# A helical minibinder against a DUF4363 family protein

The binder covers a largely helical surface of a DUF4363 family protein from Bacillaceae, spanning a hydrophobic stretch near the N-terminus and a tryptophan-containing patch flanked by charged residues.

Target sequence: MLKRLFQIMVIMSLITGCSATKETKETFHDQLSQLELSVNTGDWKQAKEQVKKIKKQYDRDLWKMQLLGEDNVYDMIPTSINQLKAAVKTQNRDEIIKQMETIKSYLSAIFGNQNK

The starting binder has 66 residues and two helices: DNEEEIIIAILSILARIAKKLIKEIAEILEEAERNGESEESERRIEELLEKLIITLQLIFYIAKQA

Structure prediction before any mutation:
């Protein structure tokens, strides 16, 4: 009984810590904002590099999303990143905005809306 | 580069294992709530919880090294 309660408390503390990881959500939002800035200023070389950074950040944080989120949500993020990469390559501003908002929506579903 | 990719892959595998353990524990607890607890279900939960704690500890240890 006591051992099981302690094990559950440890697991819940670990999961809660991951789900409340404000730094992860903020890092992705900062990188998306930097991409938006590069697009708005017409710096397409920097925009391409920023998409690479976003993909790398996703790879680094995937384990957190796997613990916290549903497979049907976090598995869609790579698809959106690939579409974002293509949109930057063709300088399609409308598609870039669409994919950025889609990625933000997936992140909110996984990590929750901490802004409120 | 190769070291970071290996660490990322290991963390992903361990997280997938941890998620599966969490789901299995939840299923046993739901069945026990409906059908009553048994000595076998309690033993199985303890075994799964021990594996989950070890898996999570390893995840955080490896993640801290990156």
């Amino acid at each position: 009984m006591l051992k099981r309660l302690f094990q559950i408390m440890v697991i819940m503390s670990l999961i809660t810590g991951c789900s409340a990881t404000k730094e992860t959500k903020e890092t992705f939002h900062d990188q998306l904002s930097q991409l938006e800035l590069s697009v708005n200023t017409g710096d397409w070389k920097q925009a391409k590099e920023q998409v690479k950074k976003i993909k790398k950040q996703y790879d680094r944080d995937l384990w957190k999303m796997q613990l916290l989120g549903e497979d049907n949500v976090y598995d869609m993020i790579p698809t959106s990143i690939n579409q974002l990469k293509a949109a930057v390559k063709t300088q399609n501003r409308d598609e870039i905005i669409k994919q950025m908002e889609t990625i933000k929506s997936y992140l909110s579903a996984i990590f929750g809306n901490q802004n409120k | 580069d190769n070291e970071e990719e290996i660490i990322i892959a290991i963390l992903s595998i361990l997280a997938r294992i941890a998620k599966k353990l969490i789901k299995e524990i939840a299923e046993i607890l739901e069945e026990a709530e409906r059908n009553g607890e048994s000595e076998e279900s309690e033993r199985r939960i303890e075994e799964l919880l021990e594996k989950l704690i070890i898996t999570l500890q390893l995840i955080f240890y490896i993640a801290k090294q990156a």

All structures and binding effects here are computed, not measured. Each variant mutates the binder and is compared with the running best, initially the starting design.

## Helix 1 and the tryptophan patch

Ile8Arg + Ala15Trp replaces an isoleucine resting on target Asp59 and Arg60, and an alanine against target Trp63, Gln66 and Leu67. The variant is predicted to associate far less readily and has no reliable pose. Arginine may repel Arg60, or tryptophan may overfill the alanine's space.

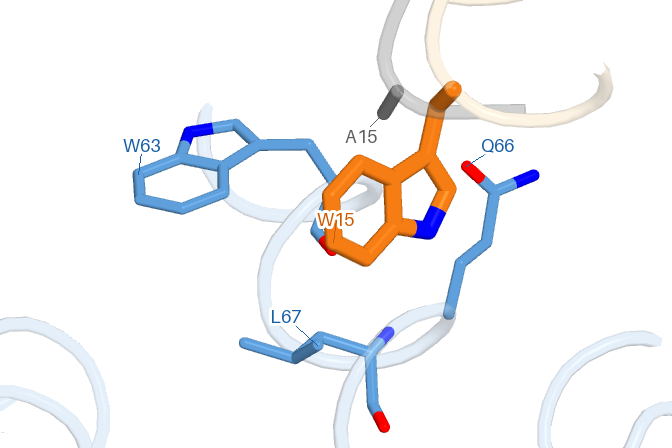
Ala15Trp beside target Trp63, Gln66 and Leu67, with the old side chain gray, the new one orange and target residues blue. Here and below, any dashes link polar atoms that lie close in one sampled model; the text goes by what most predictions agree on, which may be fewer bonds.

Ile8Thr + Ala63Glu changes the same isoleucine and an alanine touching target Trp63. The predicted complex is weaker, its geometry uncertain. A charged side chain may be a poor partner for the indole face.

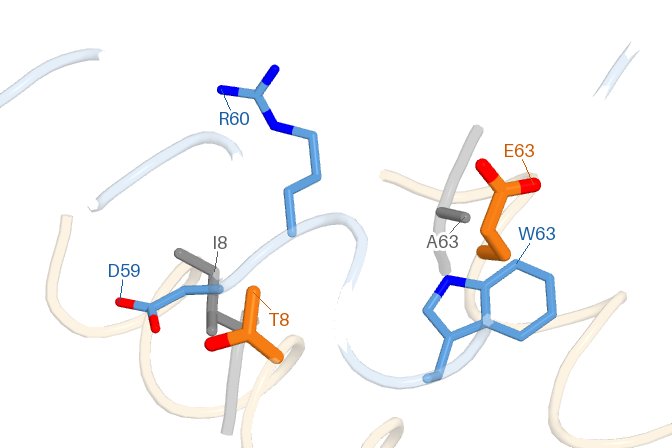
Ile8Thr + Ala63Glu with target Asp59, Arg60 and Trp63.

Ala15Thr + Leu49Val alters the alanine against target Trp63, Gln66 and Leu67, and a leucine on target Gln7. The model gives severely impaired binding and no dependable placement. Both new residues are β-branched, which helices generally disfavor.

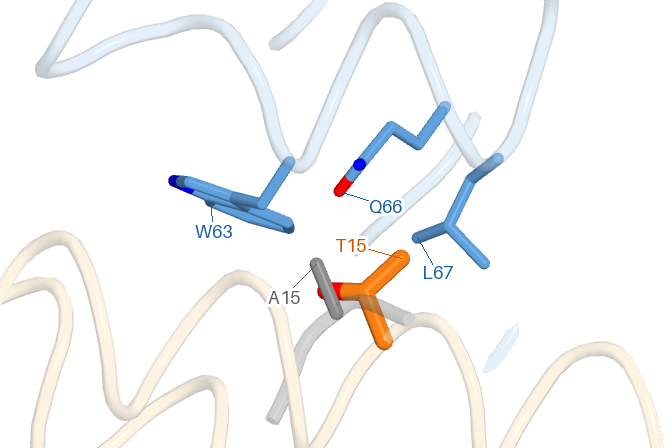
Ala15Thr with target Trp63, Gln66 and Leu67.

Ile8Leu + Leu11Ile swaps isomers at residues contacting target Asp59 and Arg60, and target Trp63, respectively. This variant is expected to associate less readily, and its pose is unresolved. Hydrophobicity hardly changes, so shape probably matters.

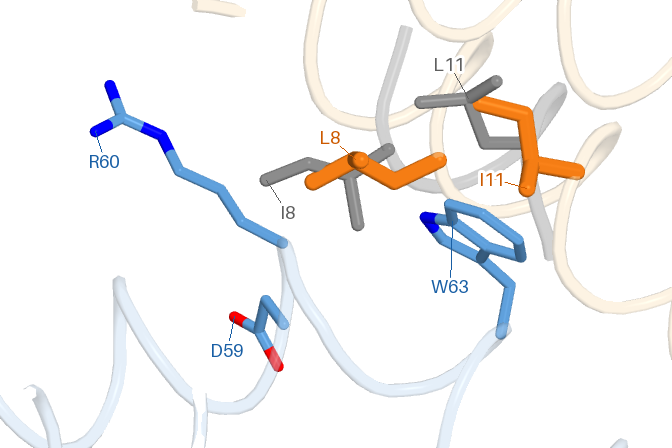
Ile8Leu + Leu11Ile with target Asp59, Arg60 and Trp63.

## Helix 2 and the N-terminal stretch

Ile45Asn + Leu56Ser replaces an isoleucine grazing target Arg4 and a leucine lying on target Ile11 and Leu14. The computed complex is weaker, with no trustworthy arrangement. Small, polar serine would cover those hydrophobic side chains poorly.

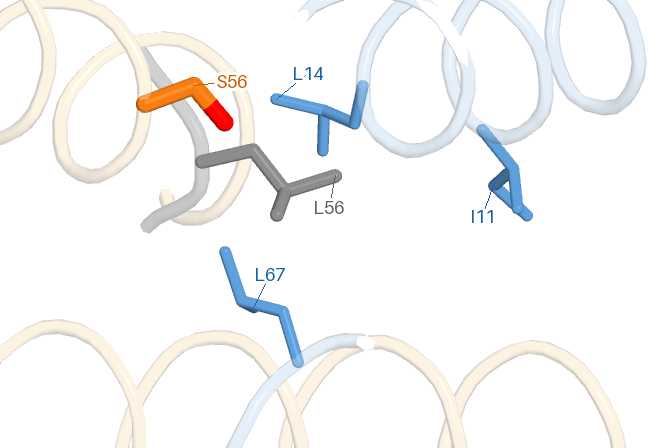
Leu56Ser with target Ile11, Leu14 and Leu67.

Ala18Leu + Leu52Tyr enlarges an alanine just reaching target Leu67 and a leucine against target Ile11. Modelled binding is greatly impaired, and no clear pose emerges. Either addition may crowd the interface or the binder's own helices.

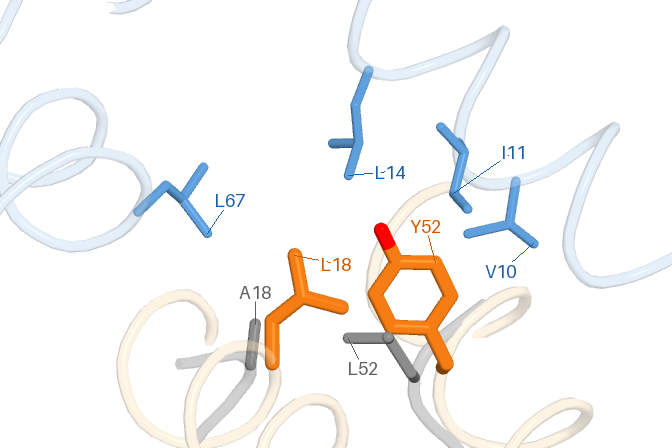
Ala18Leu + Leu52Tyr with target Val10, Ile11, Leu14 and Leu67.

Glu46Leu + Phe60Trp changes a glutamate without a steady partner and a phenylalanine touching target Leu14, Cys18 and Trp63. The variant is predicted to associate much less readily and cannot be placed reliably. The larger ring may not fit, though losing the acid could also matter.

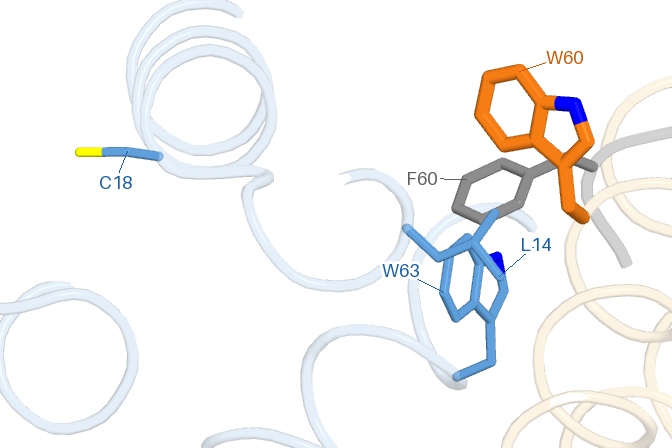
Phe60Trp with target Leu14, Cys18 and Trp63.

Glu42Arg + Glu50Leu replaces one glutamate lying against target Arg4 and another forming a salt bridge with target Lys3. The predicted complex is weaker and poorly defined. Removing two acids and adding a base probably suits this positively charged segment badly.

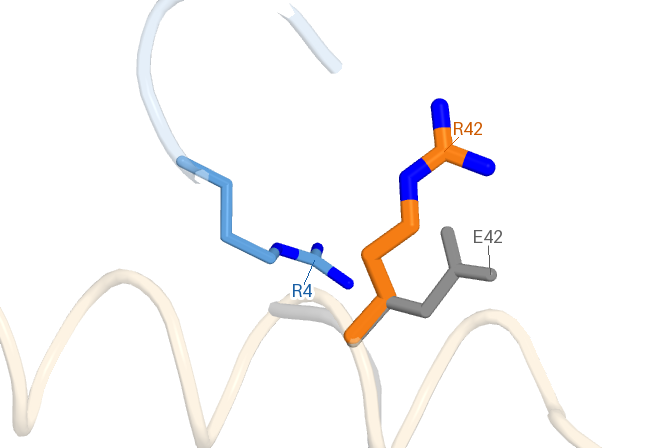
Glu42Arg near target Arg4, overlaid on the earlier design's pose.

## Contacts across both helices

Ile8Tyr + Ile53Leu changes the isoleucine on target Asp59 and Arg60, and another on target Gln7 and Ile11. The model gives improved binding, making this the running best. Tyr8 rests on Arg60, perhaps gaining from the attraction between an aromatic ring and a cation. Leu53 has no steady contact, while binder Leu49 loses Gln7 and binder Glu50 loses Lys3, so the contacts do not fully explain the gain.

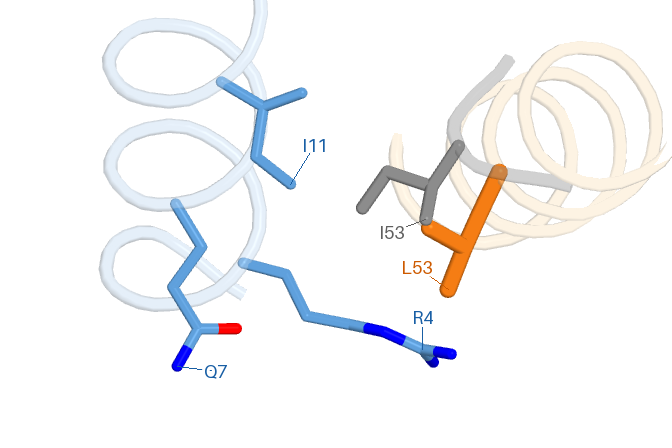
Ile53Leu with target Arg4, Gln7 and Ile11.

Ser12Asn + Leu49Met replaces a serine hydrogen-bonded to target Gln66 and a leucine now against target Ile8. The variant is expected to associate less readily. Asn12 touches target Leu62 and Trp63 and bonds to the Trp63 backbone, while Met49 keeps Ile8. Binder Tyr8 gains Trp63 and binder Lys23 pairs with target Asp71, but binder Phe60 loses Trp63. The additions apparently fail to offset the lost serine bond and aromatic contact.

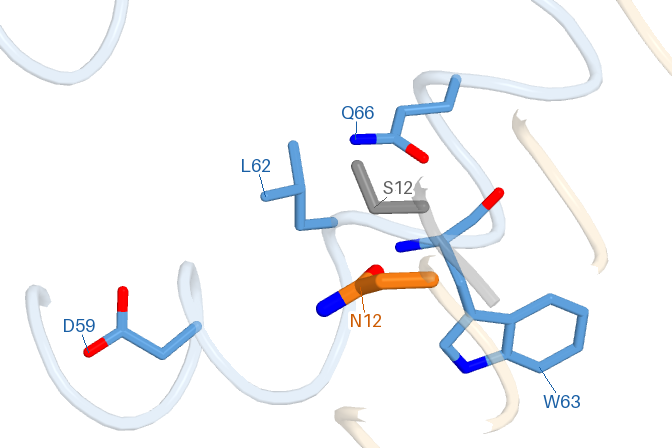
Ser12Asn with target Asp59, Leu62, Trp63 and Gln66.

Ala15Phe + Ala18Ile enlarges the alanine against target Trp63, Gln66 and Leu67 and the one brushing Leu67. The computed complex is far weaker, without a credible pose. Every replacement tried at either position is larger than alanine and accompanies a large loss, suggesting limited room.

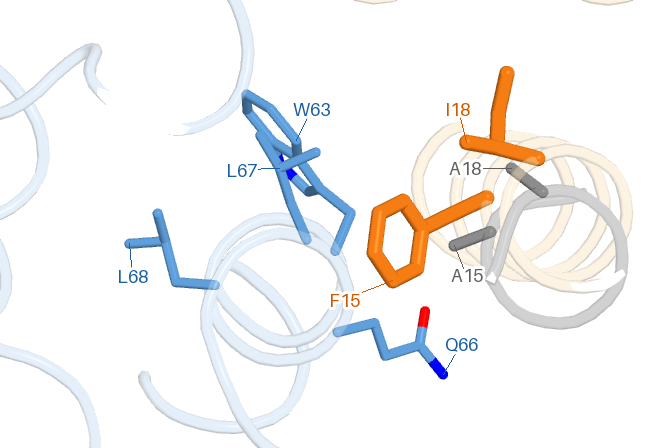
Ala15Phe + Ala18Ile with target Trp63, Gln66, Leu67 and Leu68.

Glu46Asp + Glu50Asp shortens two acids, the first now paired with target Arg4 and the second lacking a steady partner. Modelled binding improves, and both mutations join the running best. Asp46 keeps its salt bridge, while Asp50 pairs with target Lys3 and hydrogen-bonds to target Gln7. Binder Glu42 also gains a backbone hydrogen bond with Arg4. Shorter side chains may position the same charges better.

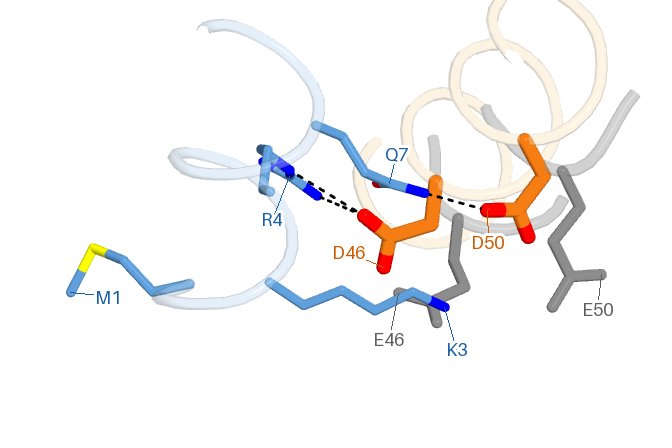
Glu46Asp + Glu50Asp with target Met1, Lys3, Arg4 and Gln7.

Leu11Phe + Phe60Met changes the leucine on target Trp63 and the phenylalanine on target Leu14, Cys18 and Trp63. The variant is predicted to associate far less readily, with no settled pose. A rigid ring at position 11 may disturb the fit around Trp63, although methionine could contribute.

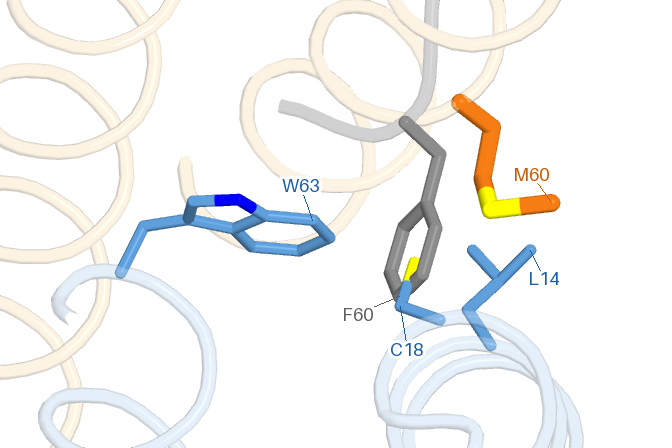
Phe60Met with target Leu14, Cys18 and Trp63.

Glu42Ile + Phe60Gln replaces that phenylalanine and a glutamate holding target Arg4 through a salt bridge and a backbone hydrogen bond. The predicted complex is tighter and becomes the running best. Ile42 only grazes target Met1, and Gln60 lies on target Ile11 and Ile15. Binder Leu49 moves from target Arg4 to Leu5, and binder Asp50 trades Lys3 and Gln7 for packing and a salt bridge with Arg4. The target's N-terminal helix seems to sit differently, which may explain the gain, but neither mutation can take sole credit.

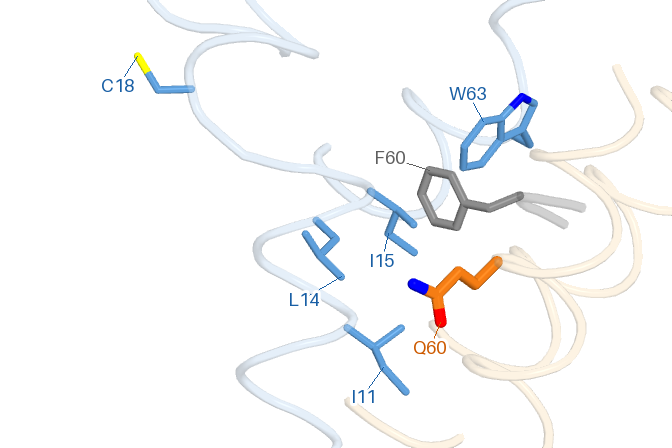
Phe60Gln with target Ile11, Leu14, Ile15, Cys18 and Trp63.

## The edges of the interface

Lys19Asp + Asp50Glu replaces a lysine hydrogen-bonded to the backbone of target Gln66 and Gly69, and the aspartate paired with target Arg4. The model gives severely impaired binding and an uncertain pose. Aspartate cannot donate the lysine's hydrogen bonds and may repel target Glu70, while the longer acid at position 50 may fit less well.

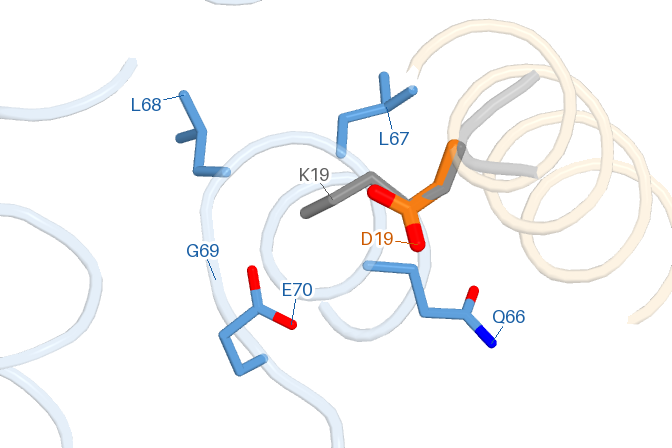
Lys19Asp near target residues Gln66 through Glu70, overlaid on the earlier design's pose.

Ser41Thr + Ile45Leu changes two residues with no steady target contact. The variant is expected to associate much less readily and lacks a reliable pose. Contacts do not explain this, though the binder's own packing may be affected.

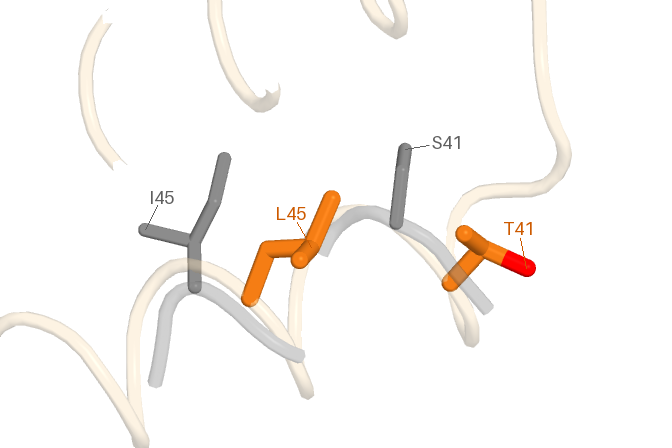
Ser41Thr + Ile45Leu overlaid on the earlier design's pose, with no target residue close enough to draw.

Ile54Lys + Gln57Glu changes an isoleucine with no steady partner and a glutamine against target Ile11. The computed complex is essentially no different, so the running best stays. Lys54 remains unpartnered and Glu57 only brushes Ile11, suggesting that these positions tolerate charge.

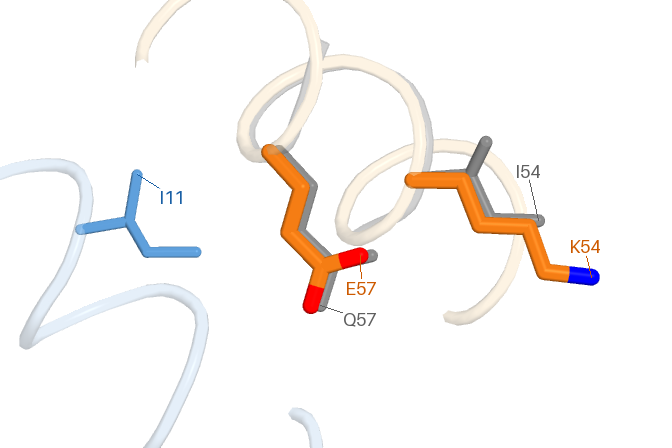
Ile54Lys + Gln57Glu with target Ile11.

## The interface as a whole

The best design carries Ile8Tyr + Glu42Ile + Glu46Asp + Glu50Asp + Ile53Leu + Phe60Gln. It is predicted to bind far better than the starting design, with a confidently modelled interface.

Final sequence: DNEEEIIYAILSILARIAKKLIKEIAEILEEAERNGESEESIRRIDELLDKLLITLQLIQYIAKQA

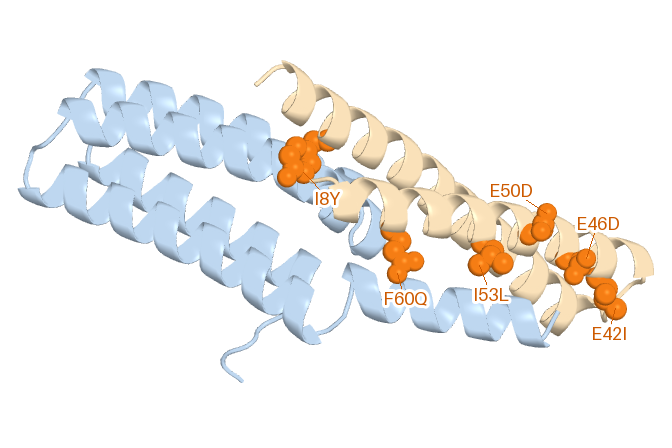
The final complex, with the target pale blue, the binder pale orange and side chains that differ from the start as orange spheres.

Because mutations come in pairs, preferences at single positions remain inferences. Around target Trp63, the predictions favor a close, nonpolar fit from binder Leu11, Ala15, Ile59 and Ala63. Beside it, they favor binder Tyr8 and Glu4 at target Arg60, binder Ser12 and Lys19 hydrogen-bonding to target Gln66 and the neighboring backbone, and binder Lys23 opposite target Glu70.

Along the target's N-terminal helix, they favor leucines at binder positions 49, 52, 53 and 56, converging on target Ile8. Binder Gln60 lies against target Ile11 and Ile15, and a short acid at binder position 50 meets target Arg4.

The predictions disfavor extra bulk at binder positions 11, 15, 18 and 52, a small polar residue at 56, an acid at 19 or 63, and added positive charge facing the target's arginines. Even conservative changes away from the contact surface can carry a large predicted cost.